Stepwise changes to a minibinder for a BON domain protein

The target was a BON domain-containing protein from a Caldilineaceae bacterium, possibly one domain of a longer chain: MRIPFLTKRFNDNALDQCVMVSLESDGLIDVTRLAIKSDNGVITIAGRTRNVFEKKRVGNVAQQGLDAAGLRFQQIVDRIVIE

The starting design was a helical minibinder of 94 residues: HHLSPAERRARARRRPQVAFMRSFLAEQGRRIEELERRGSAELAREIDELRAMFDEIADAILELARGGGPRLARALVDMLGELDRRVEAVARRV

Predicted complex (target, then binder):
């Protein structure tokens, strides 16, 4: 009996797009200094924000956008540096 | 009065922004209260300044909630970030 090959359990492109659209739509976040990359459901947000408020807002908006879209993901990894 | 569709969409957009700002500000308020309890007489003036800034931000958030535009919202991002920075600086000296 063959064991089925593992299929991709996450749509990483959809995750990237959902997060970027959510951040762009928020209006409080400068997305031009951020990069989003998902790998097997692990969503890394890297780049720079001006302060702690903006950094925390990024995480909140990303989480809310993914939840609203009903997309399956593993975790959000915050690699944002405050200038 | 009935809100126009554009006014409903703008109000719906502002509500989560305002809610997040209020939550962040409330966390800063708890940090300031702790500093008031643990702070020395040496730091009292600086802690009073943190409270004054807290109050200014609370008023600005209320203005945003009442129909403030994106310019005010972006200014609040800077003001909230600066309050956090100042609270942290005082906290390191306590």
């Amino acid at each position: 009996m063959r064991i089925p090959f593992l299929t991709k359990r996450f749509n990483d492109n959809a995750l990237d797009q959902c997060v970027m659209v959510s951040l762009e739509s928020d209006g409080l976040i400068d997305v031009t200094r951020l990069a989003i990359k998902s790998d097997n459901g692990v969503i890394t947000i890297a780049g720079r924000t001006r302060n702690v408020f903006e950094k925390k807002r990024v995480g909140n908006v990303a989480q809310q956008g993914l939840d609203a879209a009903g997309l399956r993901f593993q975790q959000i990894v915050d690699r944002i540096v405050i200038e | 009065h009935h809100l126009s569709p554009a006014e409903r969409r703008a109000r719906a957009r502002r509500r989560p922004q305002v809610a997040f700002m209020r939550s962040f500000l409330a966390e800063q308020g708890r940090r300031i209260e702790e500093l008031e309890r643990r702070g020395s007489a040496e730091l009292a003036r600086e802690i009073d300044e943190l409270r004054a800034m807290f109050d200014e931000i609370a008023d600005a958030i209320l203005e945003l909630a009442r129909g403030g535009g994106p310019r005010l919202a972006r200014a609040l991002v800077d003001m909230l970030g600066e309050l956090d920075r100042r609270v942290e600086a005082v906290a390191r000296r306590v």

The site on the target had two parts. One ran from Ser25 and Asp26, in a helix, into a loop holding Gly27 and Leu28. The other led from Arg50 and Asn51 into a helix presenting Val52, Phe53, Glu54, Lys56, Arg57, Asn60 and Gln64. The binder faced this surface with Gln17, Phe20, Met21 and Phe24 from its first helix, and Val77, Asp78, Leu80 and Asp84 from its third.

All structures and effects on binding described here were computational predictions, not measurements. Each mutant was built on the best design so far, called the template, and compared with it.

1. The first mutant changed proline 16 to serine, alanine 73 to tyrosine and aspartate 78 to asparagine, and was predicted to bind less well than the template. In the binder's first helix, Ser16 hydrogen-bonded to the target's Arg57 and Gln64, where proline had only grazed Arg57. In the third, Tyr73 rested against the target's Leu28, but Val77 lost its hold there, and neutral Asn78 gave up the salt bridge to the target's Arg50. Those losses may have outweighed the gains, though no single replacement could be blamed. The template was kept.

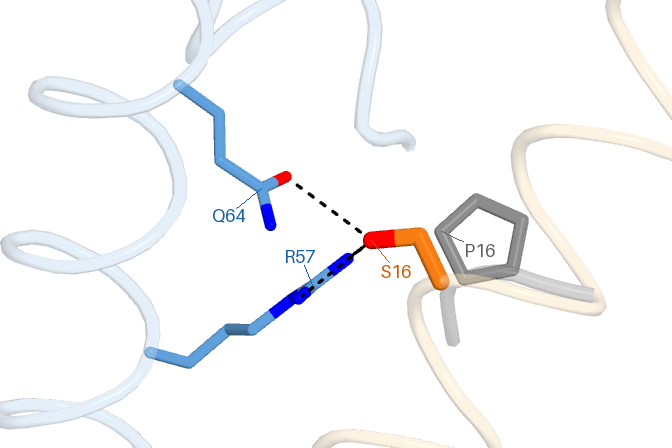
Proline 16 to serine beside the target's Arg57 and Gln64, with the old side chain gray, the new one orange and target residues blue. Here and below, any dashes link polar atoms that lie close in one sampled model; the text follows the consensus of the predictions, so the two can differ.

2. With phenylalanine 20 to glutamine, glycine 81 to tyrosine and aspartate 84 to methionine, predicted binding dropped sharply. The mutant could not be placed reliably on the target. The binder's Phe20 had lain across the target's Phe53, Lys56, Arg57 and Asn60, and polar glutamine would be a poor substitute for that broad ring. Tyrosine also added bulk where Gly81 had skirted the target's Asn51 and Phe53, so several causes were possible.

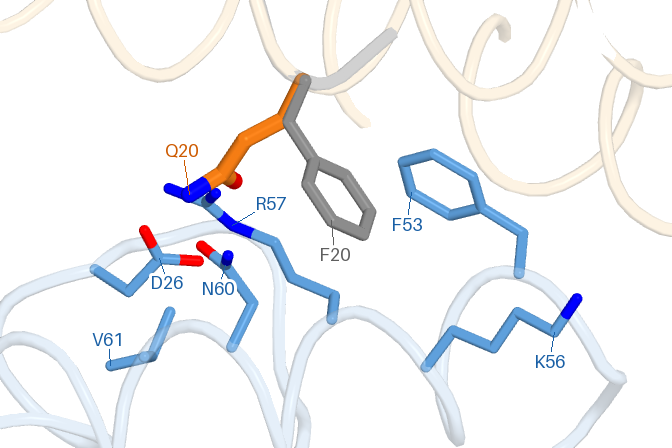
Phenylalanine 20 to glutamine, laid onto the template's pose, with the target's Asp26, Phe53, Lys56, Arg57, Asn60 and Val61.

3. Phenylalanine 24 to tryptophan counted as a loss for predicted binding. The larger ring on the first helix met the same target residues as before, Val52, Phe53 and Lys56, while the binder's Asp84 lost contact with Val52. Tryptophan thus found no new partner and may have crowded its neighbors.

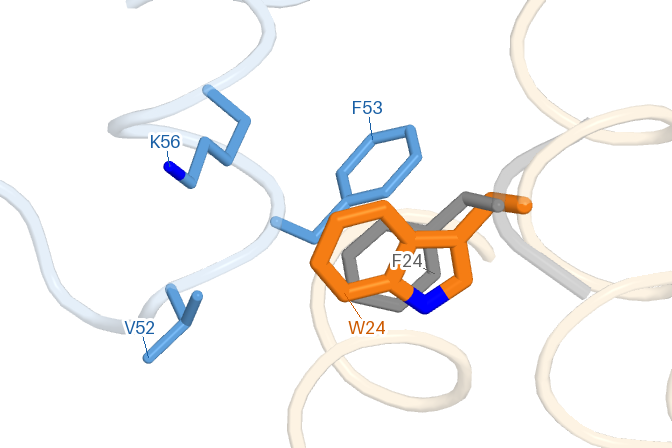
Phenylalanine 24 to tryptophan, with the target's Val52, Phe53 and Lys56.

4. With proline 5 to alanine, the binder was expected to hold the target about as tightly as before. This position, near the beginning of the first helix, made no lasting contact with either side chain, which probably explained the indifference. The replacement was not adopted.

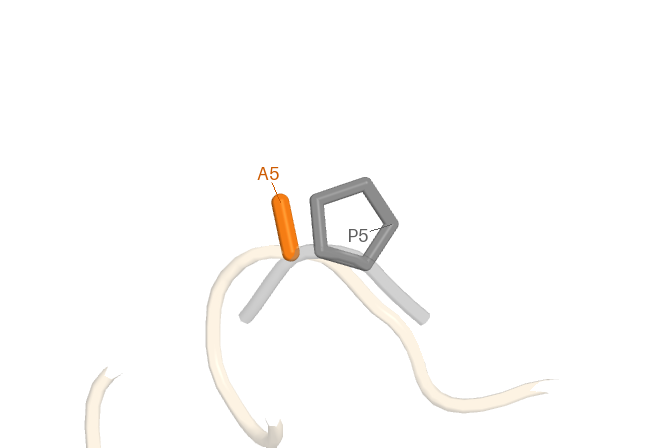
Proline 5 to alanine, with no target residue near enough to draw.

5. Leucine 80 to tryptophan was a large regression in computed binding. Leu80, on the binder's third helix, had nestled against the target's Phe53, and the mutant yielded no trustworthy complex. Tryptophan is also hydrophobic, but its rigid double ring was probably too big for a space shared with the other side chains around Phe53.

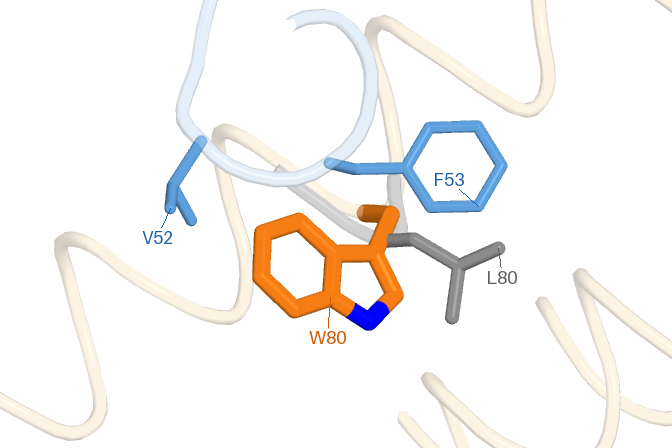
Leucine 80 to tryptophan, with the target's Val52 and Phe53.

6. The next mutant combined phenylalanine 20 to tyrosine, methionine 21 to glutamine and alanine 73 to glycine, and modelled binding fell steeply. Its position on the target was uncertain. The binder's Phe20 and Met21 had both touched the target's Phe53, with Met21 also reaching Leu28. Polar groups there may have been costly to bury, and glycine could have loosened the third helix, but these effects were not separated.

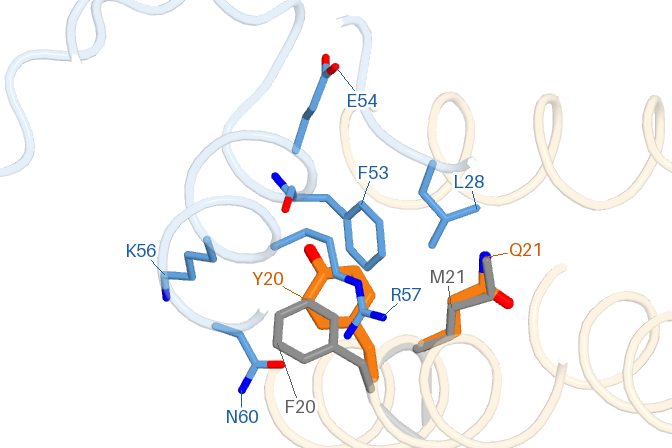
Phenylalanine 20 to tyrosine and methionine 21 to glutamine, laid onto the template's pose, with the target's Leu28, Phe53, Glu54, Lys56, Arg57 and Asn60.

7. Aspartate 78 to threonine counted as a win for predicted binding. At this third-helix position, a hydrogen bond to the target's Arg50 took the place of the salt bridge. The binder's Gln17 gained a hydrogen bond to the target's Asp26, and Val77 gained contact with Glu54 while losing its backbone bond to Asn51. A negative charge was evidently not required here. Threonine may have let the helices settle better while still offering Arg50 a polar partner, which asparagine had scarcely done in the first mutant. This design became the template.

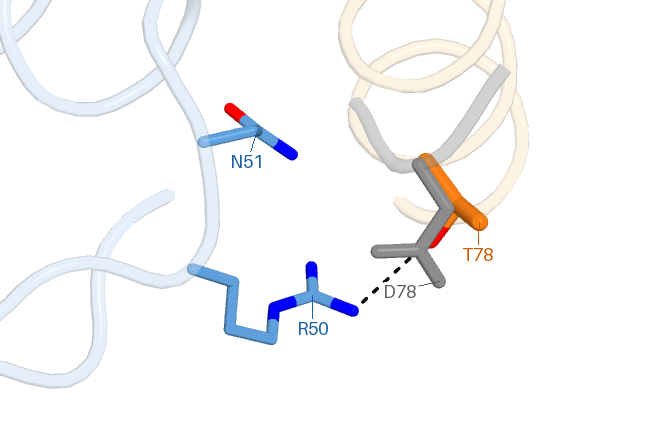
Aspartate 78 to threonine, with the target's Arg50 and Asn51.

8. With valine 77 to glutamine, the binder was predicted to hold the target far less tightly. Val77, on the third helix, had fitted against the target's Leu28, Phe53 and Glu54. Glutamine kept the first two and added a hydrogen bond to the Leu28 backbone, but the bonds from the binder's Gln17 to Asp26 and Thr78 to Arg50 disappeared. A long polar side chain seemed a poor match for this hydrophobic spot, even with a bond of its own.

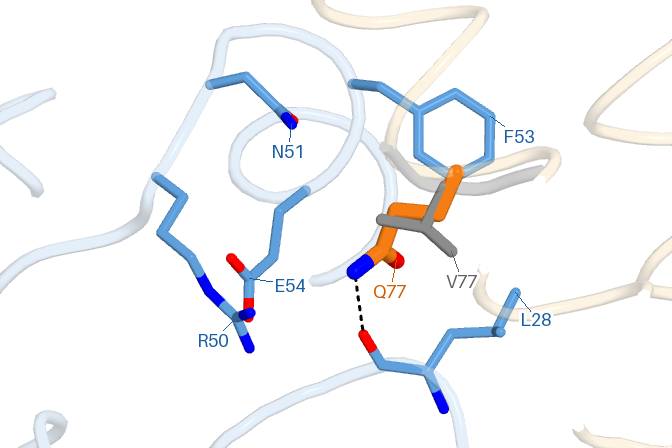
Valine 77 to glutamine, with the target's Leu28, Arg50, Asn51, Phe53 and Glu54.

9. Aspartate 84 to leucine was a severe step back in computed binding. Asp84, farther along the third helix, had leaned on the target's Val52, so leucine might have looked a natural partner. Yet no dependable binding arrangement emerged, and the contacts did not explain why.

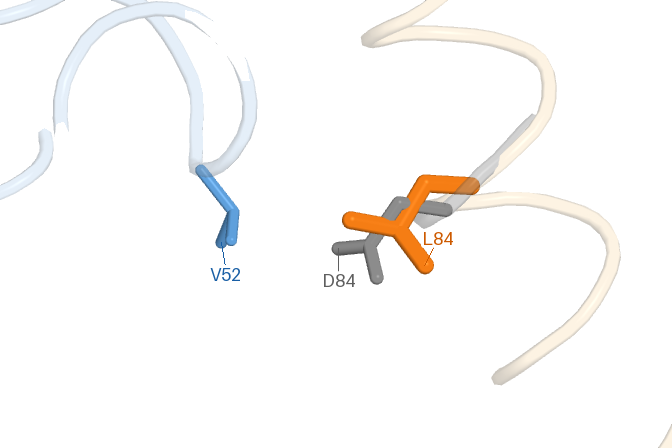
Aspartate 84 to leucine, with the target's Val52.

10. When proline 16 to serine was combined with leucine 50 to alanine and leucine 62 to alanine, predicted binding rose. The binder's Ser16 again hydrogen-bonded to the target's Arg57, while both alanines lay in the second helix without steady target contact. The binder's Arg13 gained contact with the target's Asp26, Met21 met Leu28, and Val77 recovered its backbone bond to Asn51. The Gln17 bond gained in mutant 7 and the Val77 contact with Glu54 were lost. Serine offers a hydroxyl and, unlike proline, a backbone NH for the helix, so it was a plausible contributor. However, it had also been in the unsuccessful first mutant and was never tested alone. All three replacements entered the template.

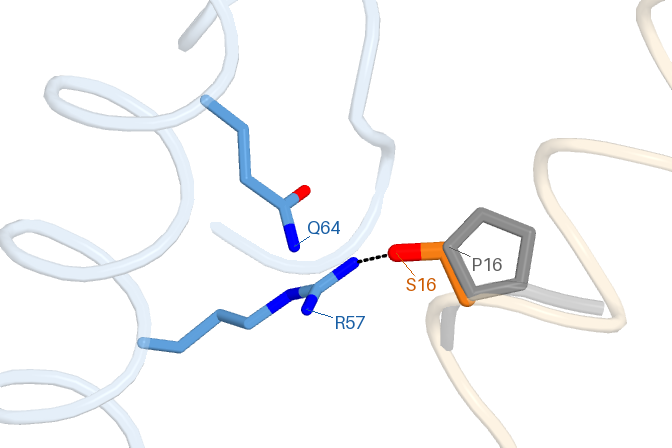
Proline 16 to serine, with the target's Arg57 and Gln64.

11. Methionine 21 to tryptophan counted as a heavy loss for predicted binding. Tryptophan touched the target's Leu28 and Phe53 just as methionine had, but the binder's Ser16 lost its bond to Arg57. Flexible methionine could presumably mold itself to this patch, whereas the bulky ring may have shifted the first helix.

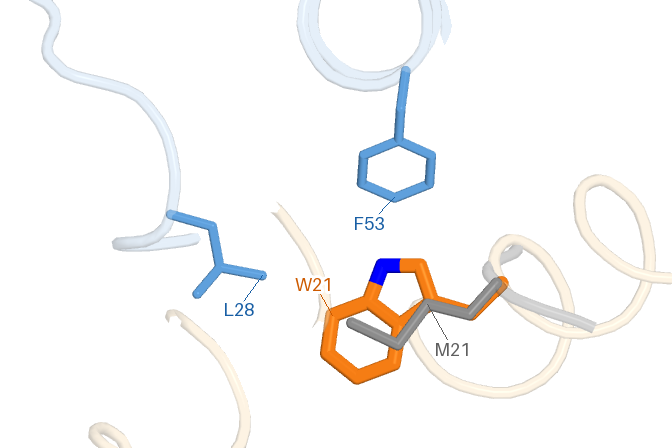
Methionine 21 to tryptophan, with the target's Leu28 and Phe53.

12. With phenylalanine 24 to proline, the binder was expected to grip the target much more weakly. Proline kept contact with the target's Phe53 but no longer reached Val52 or Lys56. The interface also rearranged: the binder's Met21 left Leu28 and Phe53, Phe20 traded Asn60 for Leu28, and Arg74 and Val77 engaged Arg50. Proline removed the aromatic ring and probably distorted the first helix. Together with the tryptophan mutant, this suggested that phenylalanine was about the right size.

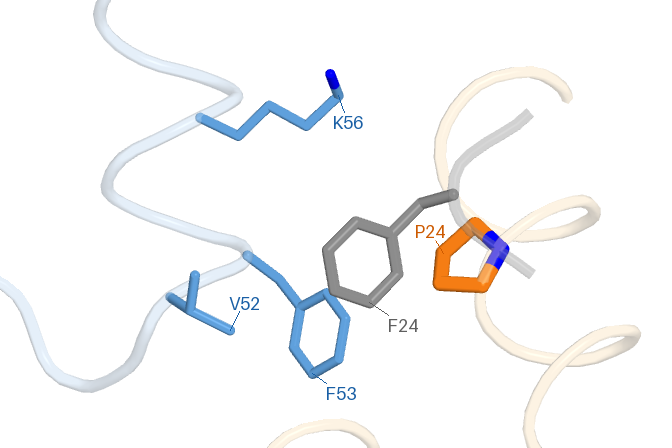
Phenylalanine 24 to proline, with the target's Val52, Phe53 and Lys56.

13. Glutamine 17 to phenylalanine was a regression in modelled binding. The binder's Gln17 had touched the target's Leu28 and hydrogen-bonded to the backbone of Asp26. The ring spread over Leu28, Phe53 and Arg57 but could not make that bond, and the first helix also lost the contacts of Arg13 with Asp26, Ser16 with Arg57 and Met21 with Leu28. Extra hydrophobic surface apparently did not repay the loss of a polar anchor.

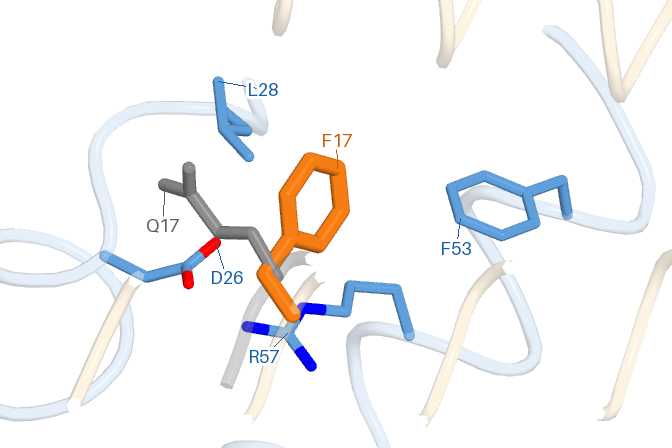
Glutamine 17 to phenylalanine, with the target's Asp26, Leu28, Phe53 and Arg57.

14. A mutant carrying arginine 13 to phenylalanine, alanine 73 to leucine and arginine 74 to leucine saw predicted binding fall a long way. The binder's Arg13 had hydrogen-bonded to the backbone of the target's Ser25 and lain against Asp26, whereas phenylalanine only brushed Asp26 and Arg57. Both leucines, on the third helix, reached the target's Leu28. Meanwhile, the binder's Gln17 swung from Asp26 and Leu28 to Arg57 and Asn60, and Ser16 lost its bond. The polar network was disrupted, perhaps by removal of the arginine, by crowding at Leu28, or both.

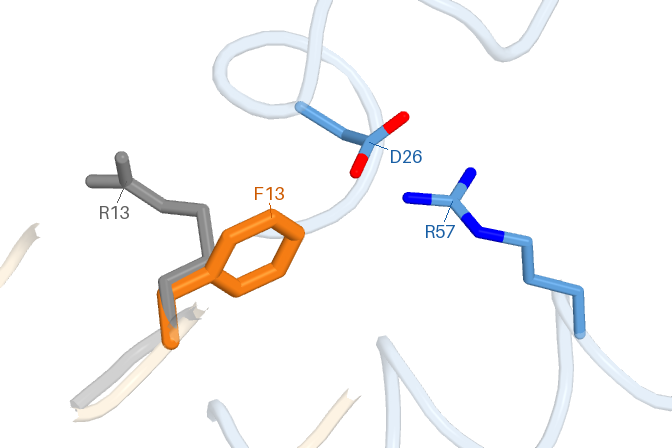
Arginine 13 to phenylalanine, the template laid onto the mutant's pose, with the target's Asp26 and Arg57.

15. Aspartate 84 to tyrosine counted as neutral for predicted binding and was not adopted. Tyrosine met the target's Val52 as aspartate had, while the binder's Phe24 lost that contact. Given the leucine result, size alone could not explain the preferences here. The position may have needed a polar group, which aspartate and tyrosine share, but that remained a guess.

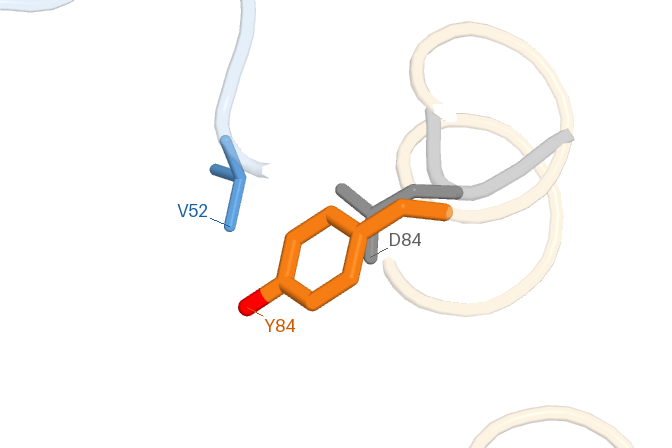
Aspartate 84 to tyrosine, with the target's Val52.

16. With arginine 13 to phenylalanine, glutamine 17 to tyrosine and leucine 80 to tyrosine, the binder was predicted to bind far less tightly. No convincing complex was obtained. Rings had replaced the side chains that bonded to the target's Ser25 and Asp26 backbone, along with the leucine beside its Phe53. Aromatic residues at each position had featured in earlier setbacks, so any of the three could have contributed.

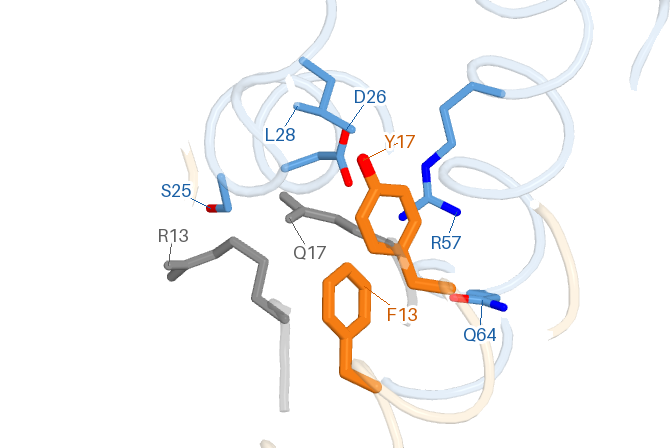
Glutamine 17 to tyrosine and arginine 13 to phenylalanine, with the target's Ser25, Asp26, Leu28, Arg57 and Gln64.

17. Alanine 12 to arginine, glutamate 42 to proline and phenylalanine 54 to histidine together left computed binding about the same. None of these binder positions, one in the first helix and two in the second, touched the target consistently before or after. The binder's Val77 gained the target's Glu54 and Met21 lost Leu28, with little net effect. The template was kept.

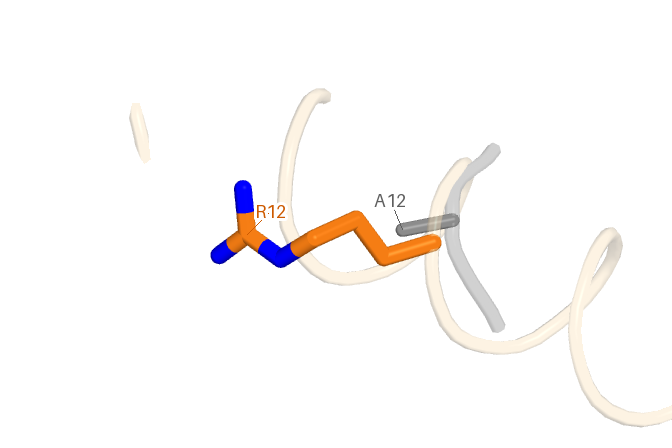
Alanine 12 to arginine, with no target residue within drawing range.

The best design overall was mutant 10, which carried proline 16 to serine, leucine 50 to alanine, leucine 62 to alanine and aspartate 78 to threonine. It had a confidently modelled interface and was predicted to bind better than the starting design.

Its sequence was: HHLSPAERRARARRRSQVAFMRSFLAEQGRRIEELERRGSAELAREIDEARAMFDEIADAIAELARGGGPRLARALVTMLGELDRRVEAVARRV

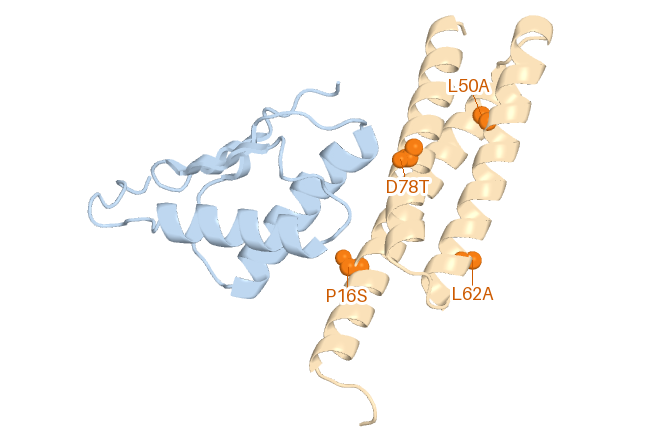
The final complex, with the target pale blue, the binder pale orange and the side chains that differ from the start as orange spheres.

Against this target, the predictions favored a closely fitted hydrophobic cluster around its Phe53, extending to Leu28 and Val52. On the binder, that meant phenylalanine at 20 and 24, flexible methionine at 21, compact valine at 77 and leucine at 80. Beside the cluster, they favored polar side chains: Arg13 and Gln17 for the backbone of the target's Ser25 and Asp26 and, less certainly, Ser16 for its Arg57. Threonine was preferred to aspartate at binder position 78, the only gain traced to a single replacement, while position 84 accepted aspartate or tyrosine but not leucine.

The changes to avoid, by these predictions, were tryptophan at binder positions 21, 24 or 80, proline at 24, glutamine at 77, and aromatic rings in place of the polar anchors. Added contacts often accompanied weaker predicted binding, so a replacement was best judged by what its neighbors kept as well as by what it touched.